# Nanobody candidates against maleylacetoacetate isomerase: reading a mixed greasy and charged site

A tyrosine on a target helix, right beside an isoleucine, is the most distinctive residue of this site: a broad aromatic face in a neighborhood crowded with charge. The target is maleylacetoacetate isomerase from Hypocreales, an enzyme of tyrosine breakdown; the chain shown may be one domain of it. The binder is a nanobody. All structures and outcomes here are computed from predicted interfaces; nothing has been measured in the lab.

Target sequence: MDSADTFHLHTFYSSSCCQRIIIAAQLKSIPLKFSYINLTKDEQRKDDYMRRFNPSGSVPTLVVSSDTRPELIIRQSATVLEYFEERFPTQHPLLPPTDQPMHRALVRDFVNIITNDVQPPTNSRIAKRIRALRGKLDDQIEFVKTVFIDGLGAYEALLVQTGAESQSRGFTVGEEITMADICLIPAVDQALIYKLDLGFVPNIMRIYENLKKMAAFQAADWRRQEDTPEEHRV

Starting nanobody sequence: QVQLQESGGGLVQAGGSLRLSCAASAAISSFVMVGWYRQAPGKERAAAAAAIPGYPPEAADSVKGRFTISRDNAKNTVYLQMNSLKPEDTAVYYCAAYDATRGNTEYWGQGTQVTVSS

Predicted structure:
């Protein structure tokens, strides 16, 4: 392993995308250095942050520094997960072996339900625009709940189709944590913040209860970050 | 049925501060979202601040940096801290809550008048 590189994450405690990166780094034993970007003060929108790090004005931003290579900046959490897997392929692999393309595709299919269908429309930056259309609180809540119901329902149906119920699996695919689980757990946390009743997705909830108690998921918990407000800490 | 009761309004000079309180008749920890709305004379009711527990509180652009919503679950109370008040902040302020567990119902208080004199 090239220990000369440093990995610096710009993060905010309630970001599900940042949680994905923290979980992966914990599993692979990758040390992260943190900068906490306070979204309540629009620090992600400051000119110097957007120009130097993240033109979308968001978190996460991962900065990879090297003495021997140009600085690498990655802004999409799914890309960070793929980069960690390519860079550290033997340290807790997050995908099935490369000679199993069908299983790798299945893992990525589950991942993309979360990263394409669930998280972007429910991101608070987007969801509050829905509230702004008529100035009604329930517009945001109902929109976000509908997105979660549809997306988590599809994830659940795919779990059933791939045998998760009959096998009582504690993981999305197979018997090990994959990128799919890393994306799923933070999304379930977001649904629970909205107080969505998750009784319709029992296989997801079994996986959630199994994984939430593991050290890597505990370390990334939105209630356990250095920038978590005191009223939310566990 | 949940009842919300606002207090703390009144007359204040520009540049001053007020803290509005909203007492709830049910546990506020069950609310998905709480907010403060205001209605200035001749205008539609508009959101001033809102919070979903677990997320940071938000404020409308016109009051950002000056108004802060908070809650105290032990006291069943939602607050609006209003600093650097301006005459254009004059309005009736309403507490609102959304409760998905009680039939997806929005609850509103009766309102409290805030008047900011120049």

Numbering runs sequentially along each chain, so nanobody positions may differ from standard antibody schemes. The tyrosine is Y194 and its neighbor is I193. Around them the target offers basic residues (K128, R131, K145, K195), acidic ones (D138, E142, E231) and further greasy surface at L137 and I141. The starting nanobody has no trustworthy predicted placement on this surface, so its contacts can't be read. Each candidate below is compared with the running best at that point.

## 1. Y55L + E58D

Both substitutions sit in CDR2: Y55L swaps an aromatic for a smaller aliphatic side chain, and E58D shortens an acid while keeping its charge. Together they outperform the start in silico, and both are carried forward.

In the new model, L55 rests against the target's I193 and Y194, while D58 forms a salt bridge with the target's R131. Greasy against greasy and acid against base are both sensible pairings, which may be why the pair helps. With no reliable starting pose to compare, and two changes made at once, neither can be given the credit.

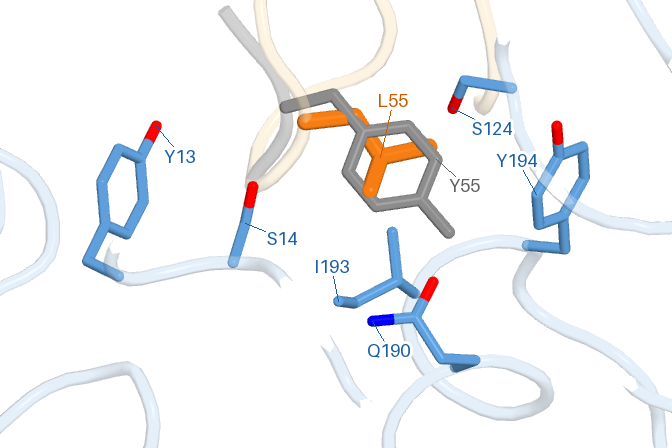
Y55L, with the old side chain in gray, the new one in orange, and target residues Y13, S14, S124, Q190, I193 and Y194 in blue. Only one of the repeated predictions is pictured each time, with dashes for its possible hydrogen bonds; only those that persist from model to model count as bonds in the text.

## 2. I52Y + L55E

This candidate changes two greasy CDR2 residues, I52 to tyrosine and L55 to glutamate. It ranks far worse, and the running best is unchanged.

Before the change, I52 lies against the target's Y194, and L55 covers I193 and Y194. Afterward there is no dependable pose at all. A likely reason is that a charged E55 is a poor partner for the I193 and Y194 surface, but the larger, more polar Y52 could also contribute. The pair doesn't separate them.

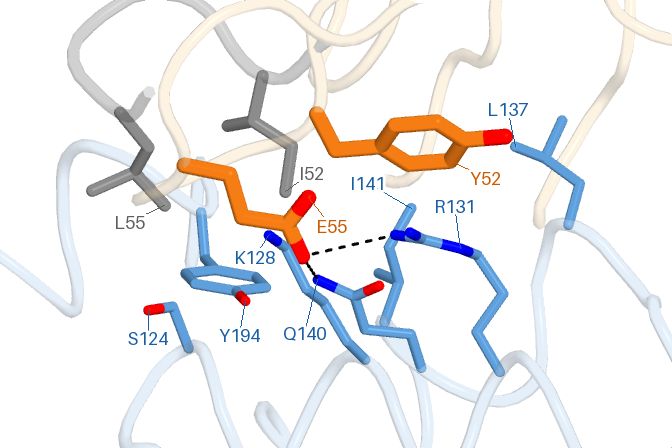
L55E and I52Y, with target residues including K128, R131, L137, I141 and Y194.

## 3. N104R

N104, in CDR3, becomes arginine, trading a short neutral side chain for a long positive one. Predicted binding is stronger, and R104 joins the running best.

N104 has only slight contact with the target's E142 and K145. R104 lies along E142 and forms a salt bridge with it, so opposite charge is the probable benefit. Elsewhere, the nanobody's A47 now rests against G135, and the backbone of G54 hydrogen-bonds to S14.

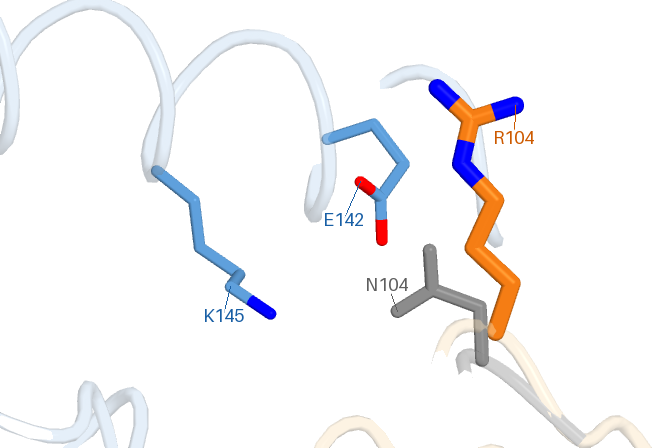
N104R beside target residues E142 and K145.

## 4. P53H

In CDR2, P53 gives way to histidine, which is larger, polar and aromatic. The candidate underperforms the running best in silico, so P53 stays.

P53 only grazes the target's I193 and H232, whereas H53 settles against H232. The G54 backbone hydrogen bond moves from S14 to Y13, T101 gains contact with K195, and K64 is no longer crowded by the like charge of K128. On paper most of this looks favorable, so the contacts don't explain the poorer ranking.

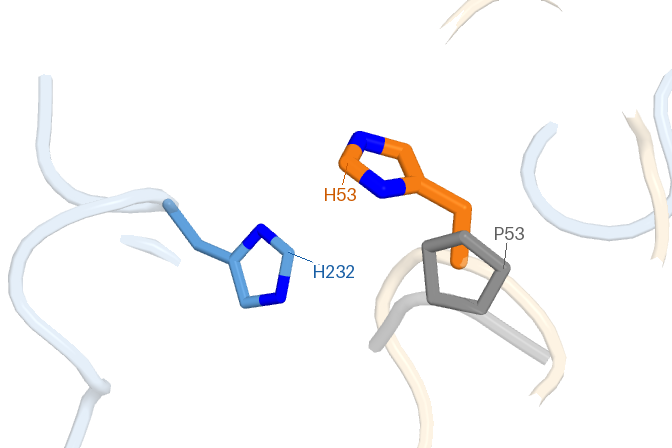
P53H beside target residue H232.

## 5. I52V

I52 in CDR2 is trimmed to valine, a slightly smaller side chain of the same greasy, branched kind. The prediction barely moves, and I52 is kept.

I52 touches both I141 and Y194 on the target; V52 keeps Y194 but gives up I141. The nanobody's framework residue R71 also gains a salt bridge with E231. Valine probably preserves enough of the greasy character to hold its place against Y194.

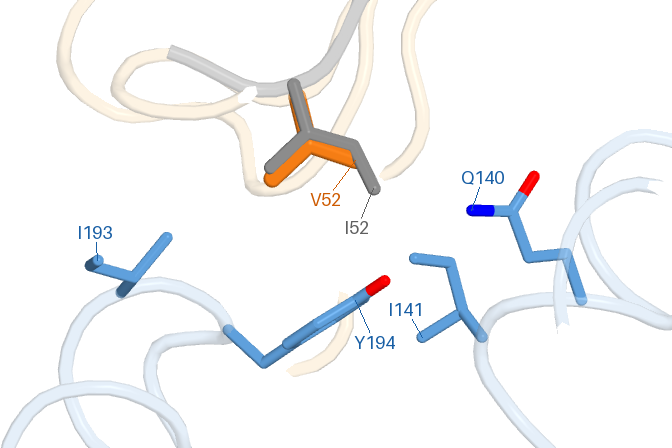
I52V with target residues Q140, I141, I193 and Y194.

## 6. R104G

The CDR3 arginine at position 104 is replaced by glycine, which removes the side chain altogether. This is predicted to impair binding, and R104 remains.

The salt bridge and the packing against the target's E142 both vanish, and G104 makes no lasting contact of its own. A47 also loses its backbone hydrogen bond with G135 and its contacts with G135 and L137. Together with candidate 3, this suggests that a positive charge facing E142 is useful here.

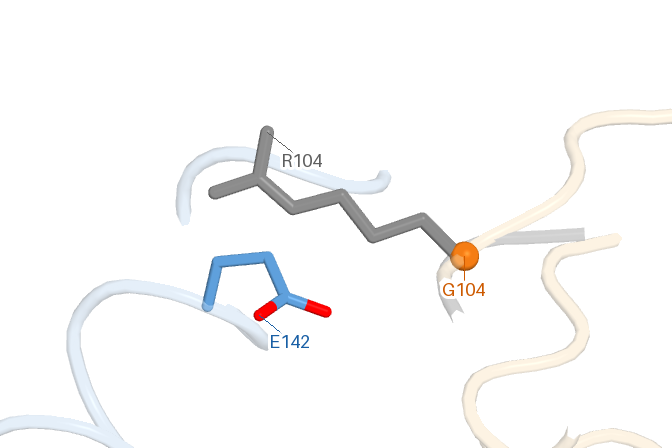
R104G beside target residue E142.

## 7. D58K

D58 in CDR2 becomes lysine, reversing the charge. The candidate ranks far worse, and D58 is retained.

D58 forms salt bridges with both K128 and R131 on the target. K58 would bring a third positive charge to the same place, and the model no longer gives a credible pose. Repulsion between like charges is the simplest inference.

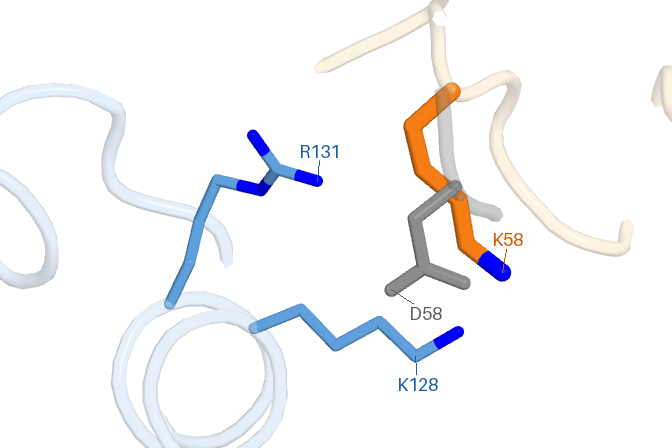
D58K facing target residues K128 and R131.

## 8. V34I

V34, in CDR1, becomes isoleucine, a small increase in greasy bulk. The candidate outperforms the running best in silico, and I34 is carried forward.

Neither V34 nor I34 has a steady contact with the target, so any effect must be indirect. In CDR3, T105 gains hydrogen bonds to D138 through both its backbone and its side chain, and E106 is no longer close to the like charge of D138. On the other side of the ledger, R104 stops packing against E142. How the substitution leads to these shifts isn't clear from the contacts.

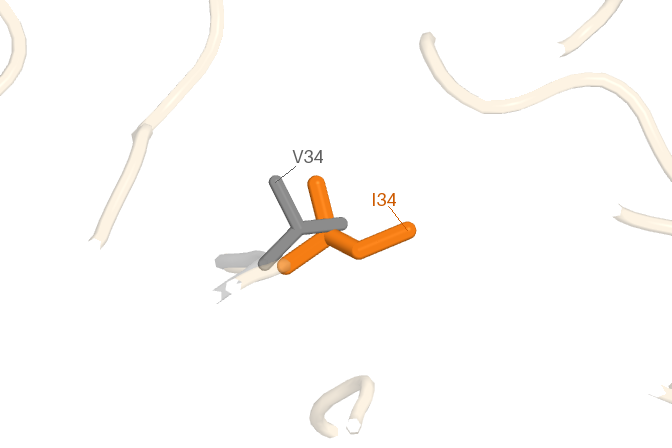
V34I, with no target residue close enough to be drawn.

## 9. G54R

G54 in CDR2 becomes arginine, so a residue without a side chain gains a long, charged one. Predicted binding is far weaker, and G54 stays in the running best.

Here G54 contributes through its backbone, with a hydrogen bond to the target's H232. With R54 the confident placement disappears. The bulk and charge of arginine may be hard to accommodate at this spot.

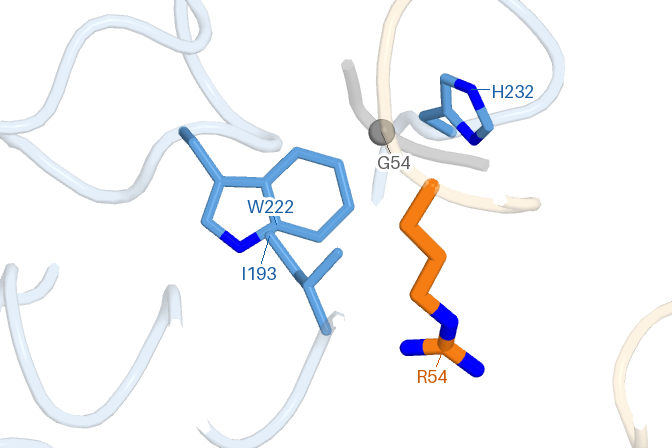
G54R near target residues I193, W222 and H232.

## 10. M33A

M33 in CDR1 is cut back to alanine. The candidate ranks better than the running best, and A33 is carried forward.

That may surprise, because M33 lies against L137, Q140 and I141 on the target, while A33 makes only light contact with L137 and I141. Neighbors take up some of the slack: A50 now rests on L137 and A100 on K195. In exchange, A47 leaves L137 and D58 loses its salt bridge with K128, though it keeps the one with R131. This mixed set of changes doesn't settle why the candidate improves.

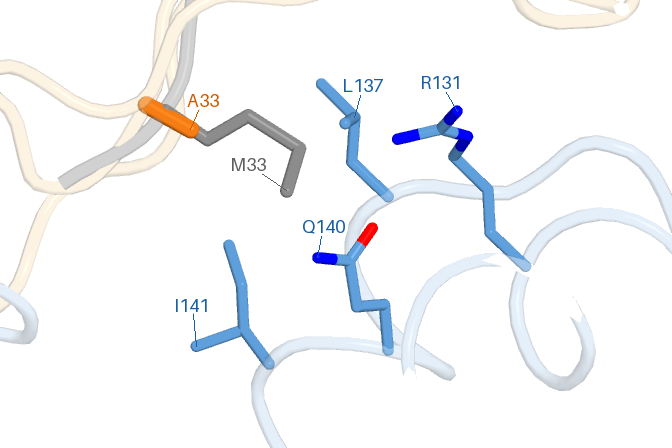
M33A with target residues R131, L137, Q140 and I141.

## 11. Y98A

Y98, in CDR3, is reduced to alanine, losing its aromatic ring and hydroxyl. The ranking is about level with the running best, and Y98 is kept.

Y98 packs against D138 and I141 and hydrogen-bonds to E142; A98 has little more than a light touch on I141. So much lost contact for so little change suggests that Y98 isn't essential in the prediction, however busy it looks in the model.

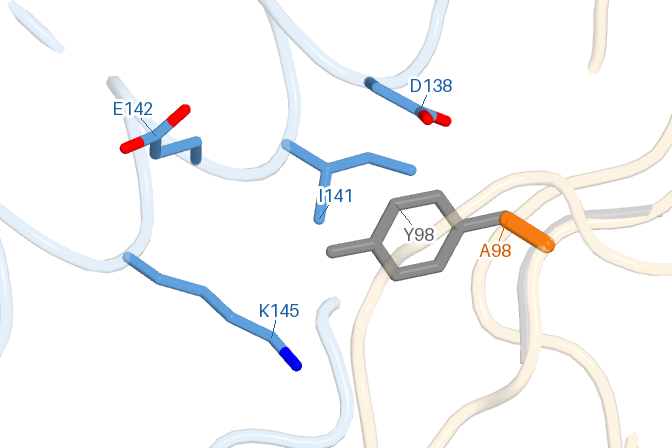
Y98A near target residues D138, I141, E142 and K145.

## 12. I52S

At position 52 in CDR2, isoleucine gives way to serine, which is small and polar. The candidate ranks far worse, and I52 holds its place.

I52 rests on the target's Y194, and with S52 the model loses its reliable pose. Since valine at this position is roughly neutral, the likely need is for a greasy side chain of reasonable size against Y194, which serine can't supply.

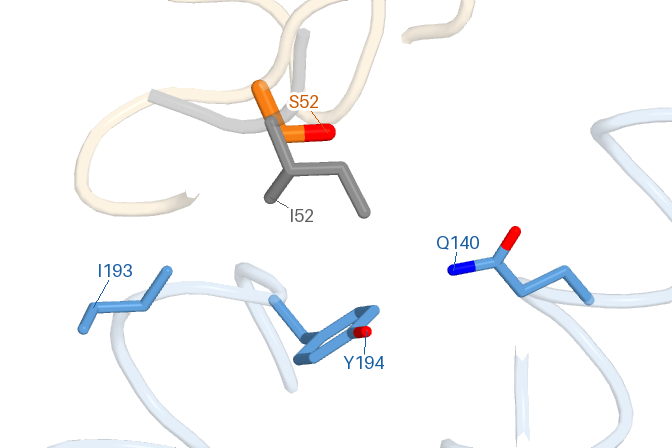
I52S with target residues Q140, I193 and Y194.

## 13. A33I

The CDR1 alanine at position 33 becomes isoleucine, restoring greasy bulk. Predicted binding is essentially unchanged, and the running best keeps A33.

I33 lies firmly against L137 and I141, where A33 has only light contact, but Y98 loses its hydrogen bond to E142. Extra packing at position 33 therefore brings no clear predicted gain. Size alone doesn't account for the results here, since alanine and isoleucine score alike.

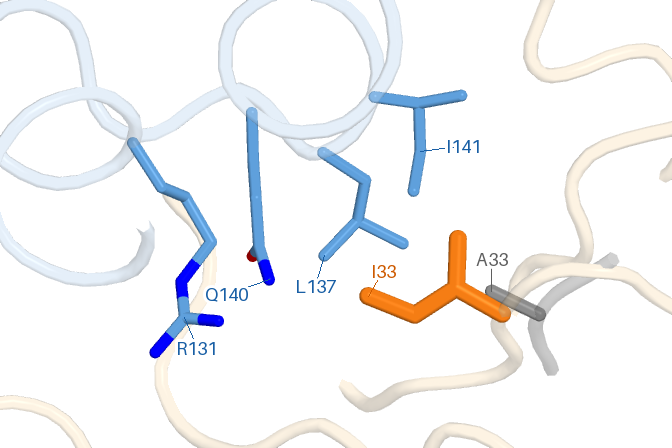
A33I with target residues R131, L137, Q140 and I141.

## 14. L55N + G103S

L55N replaces a greasy CDR2 side chain with a polar one, while G103S adds a small hydroxyl in CDR3. The combination is predicted to impair binding, and neither substitution is adopted.

L55 covers I193 and Y194; N55 leaves them and sits against S124 instead. S103 gains a hydrogen bond to K145, and D58 regains its salt bridge with K128. Meanwhile, the G54 backbone bond moves from H232 to S14, and R71 loses its contacts with E231 and H232. Losing the greasy match at I193 and Y194 is a reasonable suspect, but the two substitutions weren't tested apart.

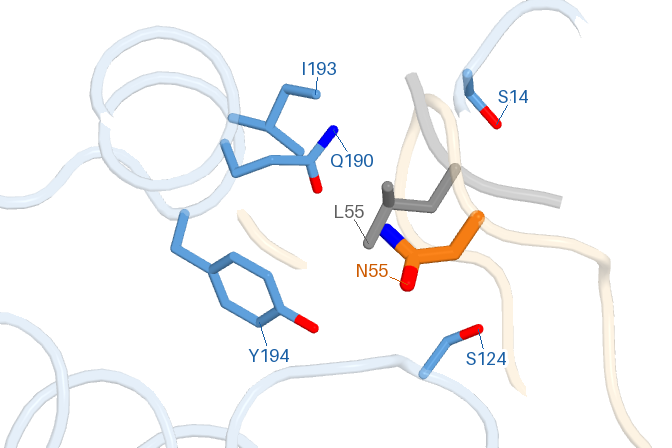
L55N with target residues S14, S124, Q190, I193 and Y194.

## 15. G54P

G54 in CDR2 is changed to proline, which is compact, uncharged and rigid. The candidate comes out about even, and G54 remains.

The G54 backbone hydrogen bond to H232 is replaced by backbone bonds from P54 to Y13 and S14, and the proline ring touches Y13, S14, I193, W222 and H232. Against those gains, Y37 loses its packing on K136 and L137, and R71 loses its salt bridge with E231. Gains in one place and losses in another may roughly cancel.

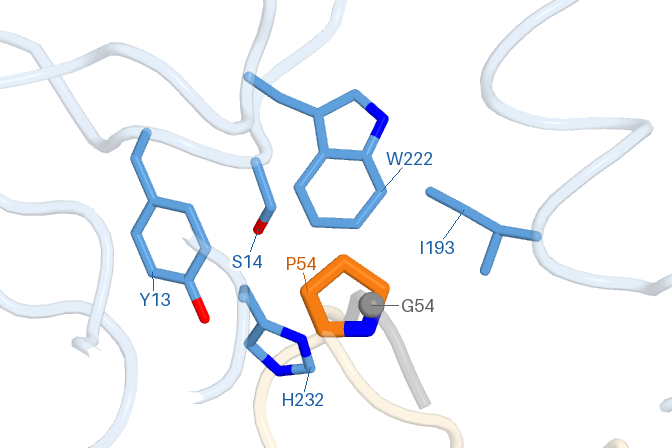
G54P surrounded by target residues Y13, S14, I193, W222 and H232.

## 16. S29L + D58S

S29L puts a greasy side chain in CDR1, and D58S removes a negative charge from CDR2. In silico the pair performs about as well as the running best, which stays as it was.

Position 29 keeps its hydrogen bond to the target's K195, as expected for a bond made by the backbone. At position 58, the salt bridge with R131 becomes a hydrogen bond from S58, and G54 gains a backbone bond to S14. A neutral polar group may be adequate beside R131, although an effect of S29L could be masking a small loss.

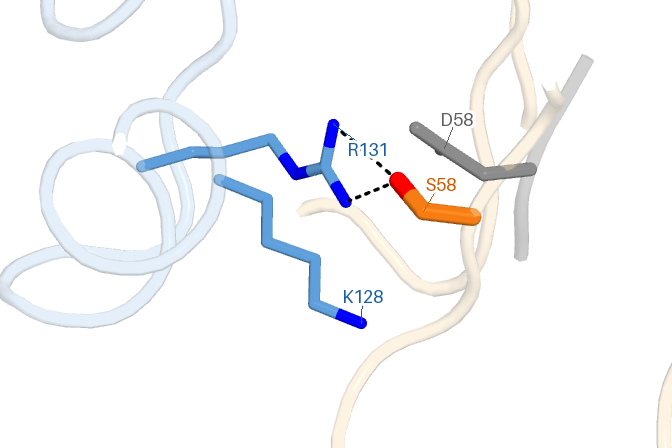
D58S with target residues K128 and R131.

## The overall best

The overall best is the design from candidate 10: the start plus Y55L, E58D, N104R, V34I and M33A. It ranks far better than the start, and its predicted interface is confident.

Final nanobody sequence: QVQLQESGGGLVQAGGSLRLSCAASAAISSFVAIGWYRQAPGKERAAAAAAIPGLPPDAADSVKGRFTISRDNAKNTVYLQMNSLKPEDTAVYYCAAYDATRGRTEYWGQGTQVTVSS

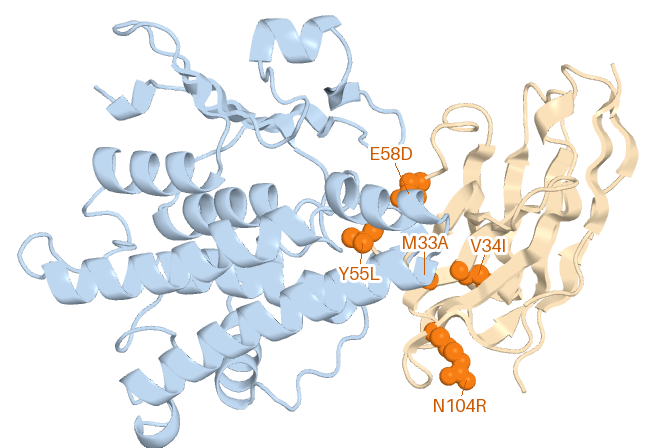
The whole final complex, with the target in pale blue, the nanobody in pale orange, and the side chains that differ from the start as orange spheres.

## What this target wants from a binder

The predictions favor a greasy CDR2 patch over I193 and Y194. Position 52 wants a branched aliphatic side chain: isoleucine and valine are about equal, while serine is strongly disfavored. Leucine suits position 55. Glutamate and asparagine there both appear in weaker candidates, but always alongside another substitution.

Charge should complement the target. At position 58, next to K128 and R131, lysine is strongly disfavored; aspartate works, and serine seems tolerable, with the caveat that it was tested together with S29L. At position 104, arginine is favored over both asparagine and glycine. Its link to E142 is less certain in the final model, which shows no clear contact between them.

Position 54 works through its backbone. Glycine and proline are both acceptable, but arginine is to be avoided. At position 53, proline is favored over histidine, for reasons the contacts don't reveal.

Finally, more contact doesn't always mean a better prediction. Alanine at 33 outranks methionine and matches isoleucine, Y98 can be trimmed at little predicted cost, and V34I helps without touching the target at all.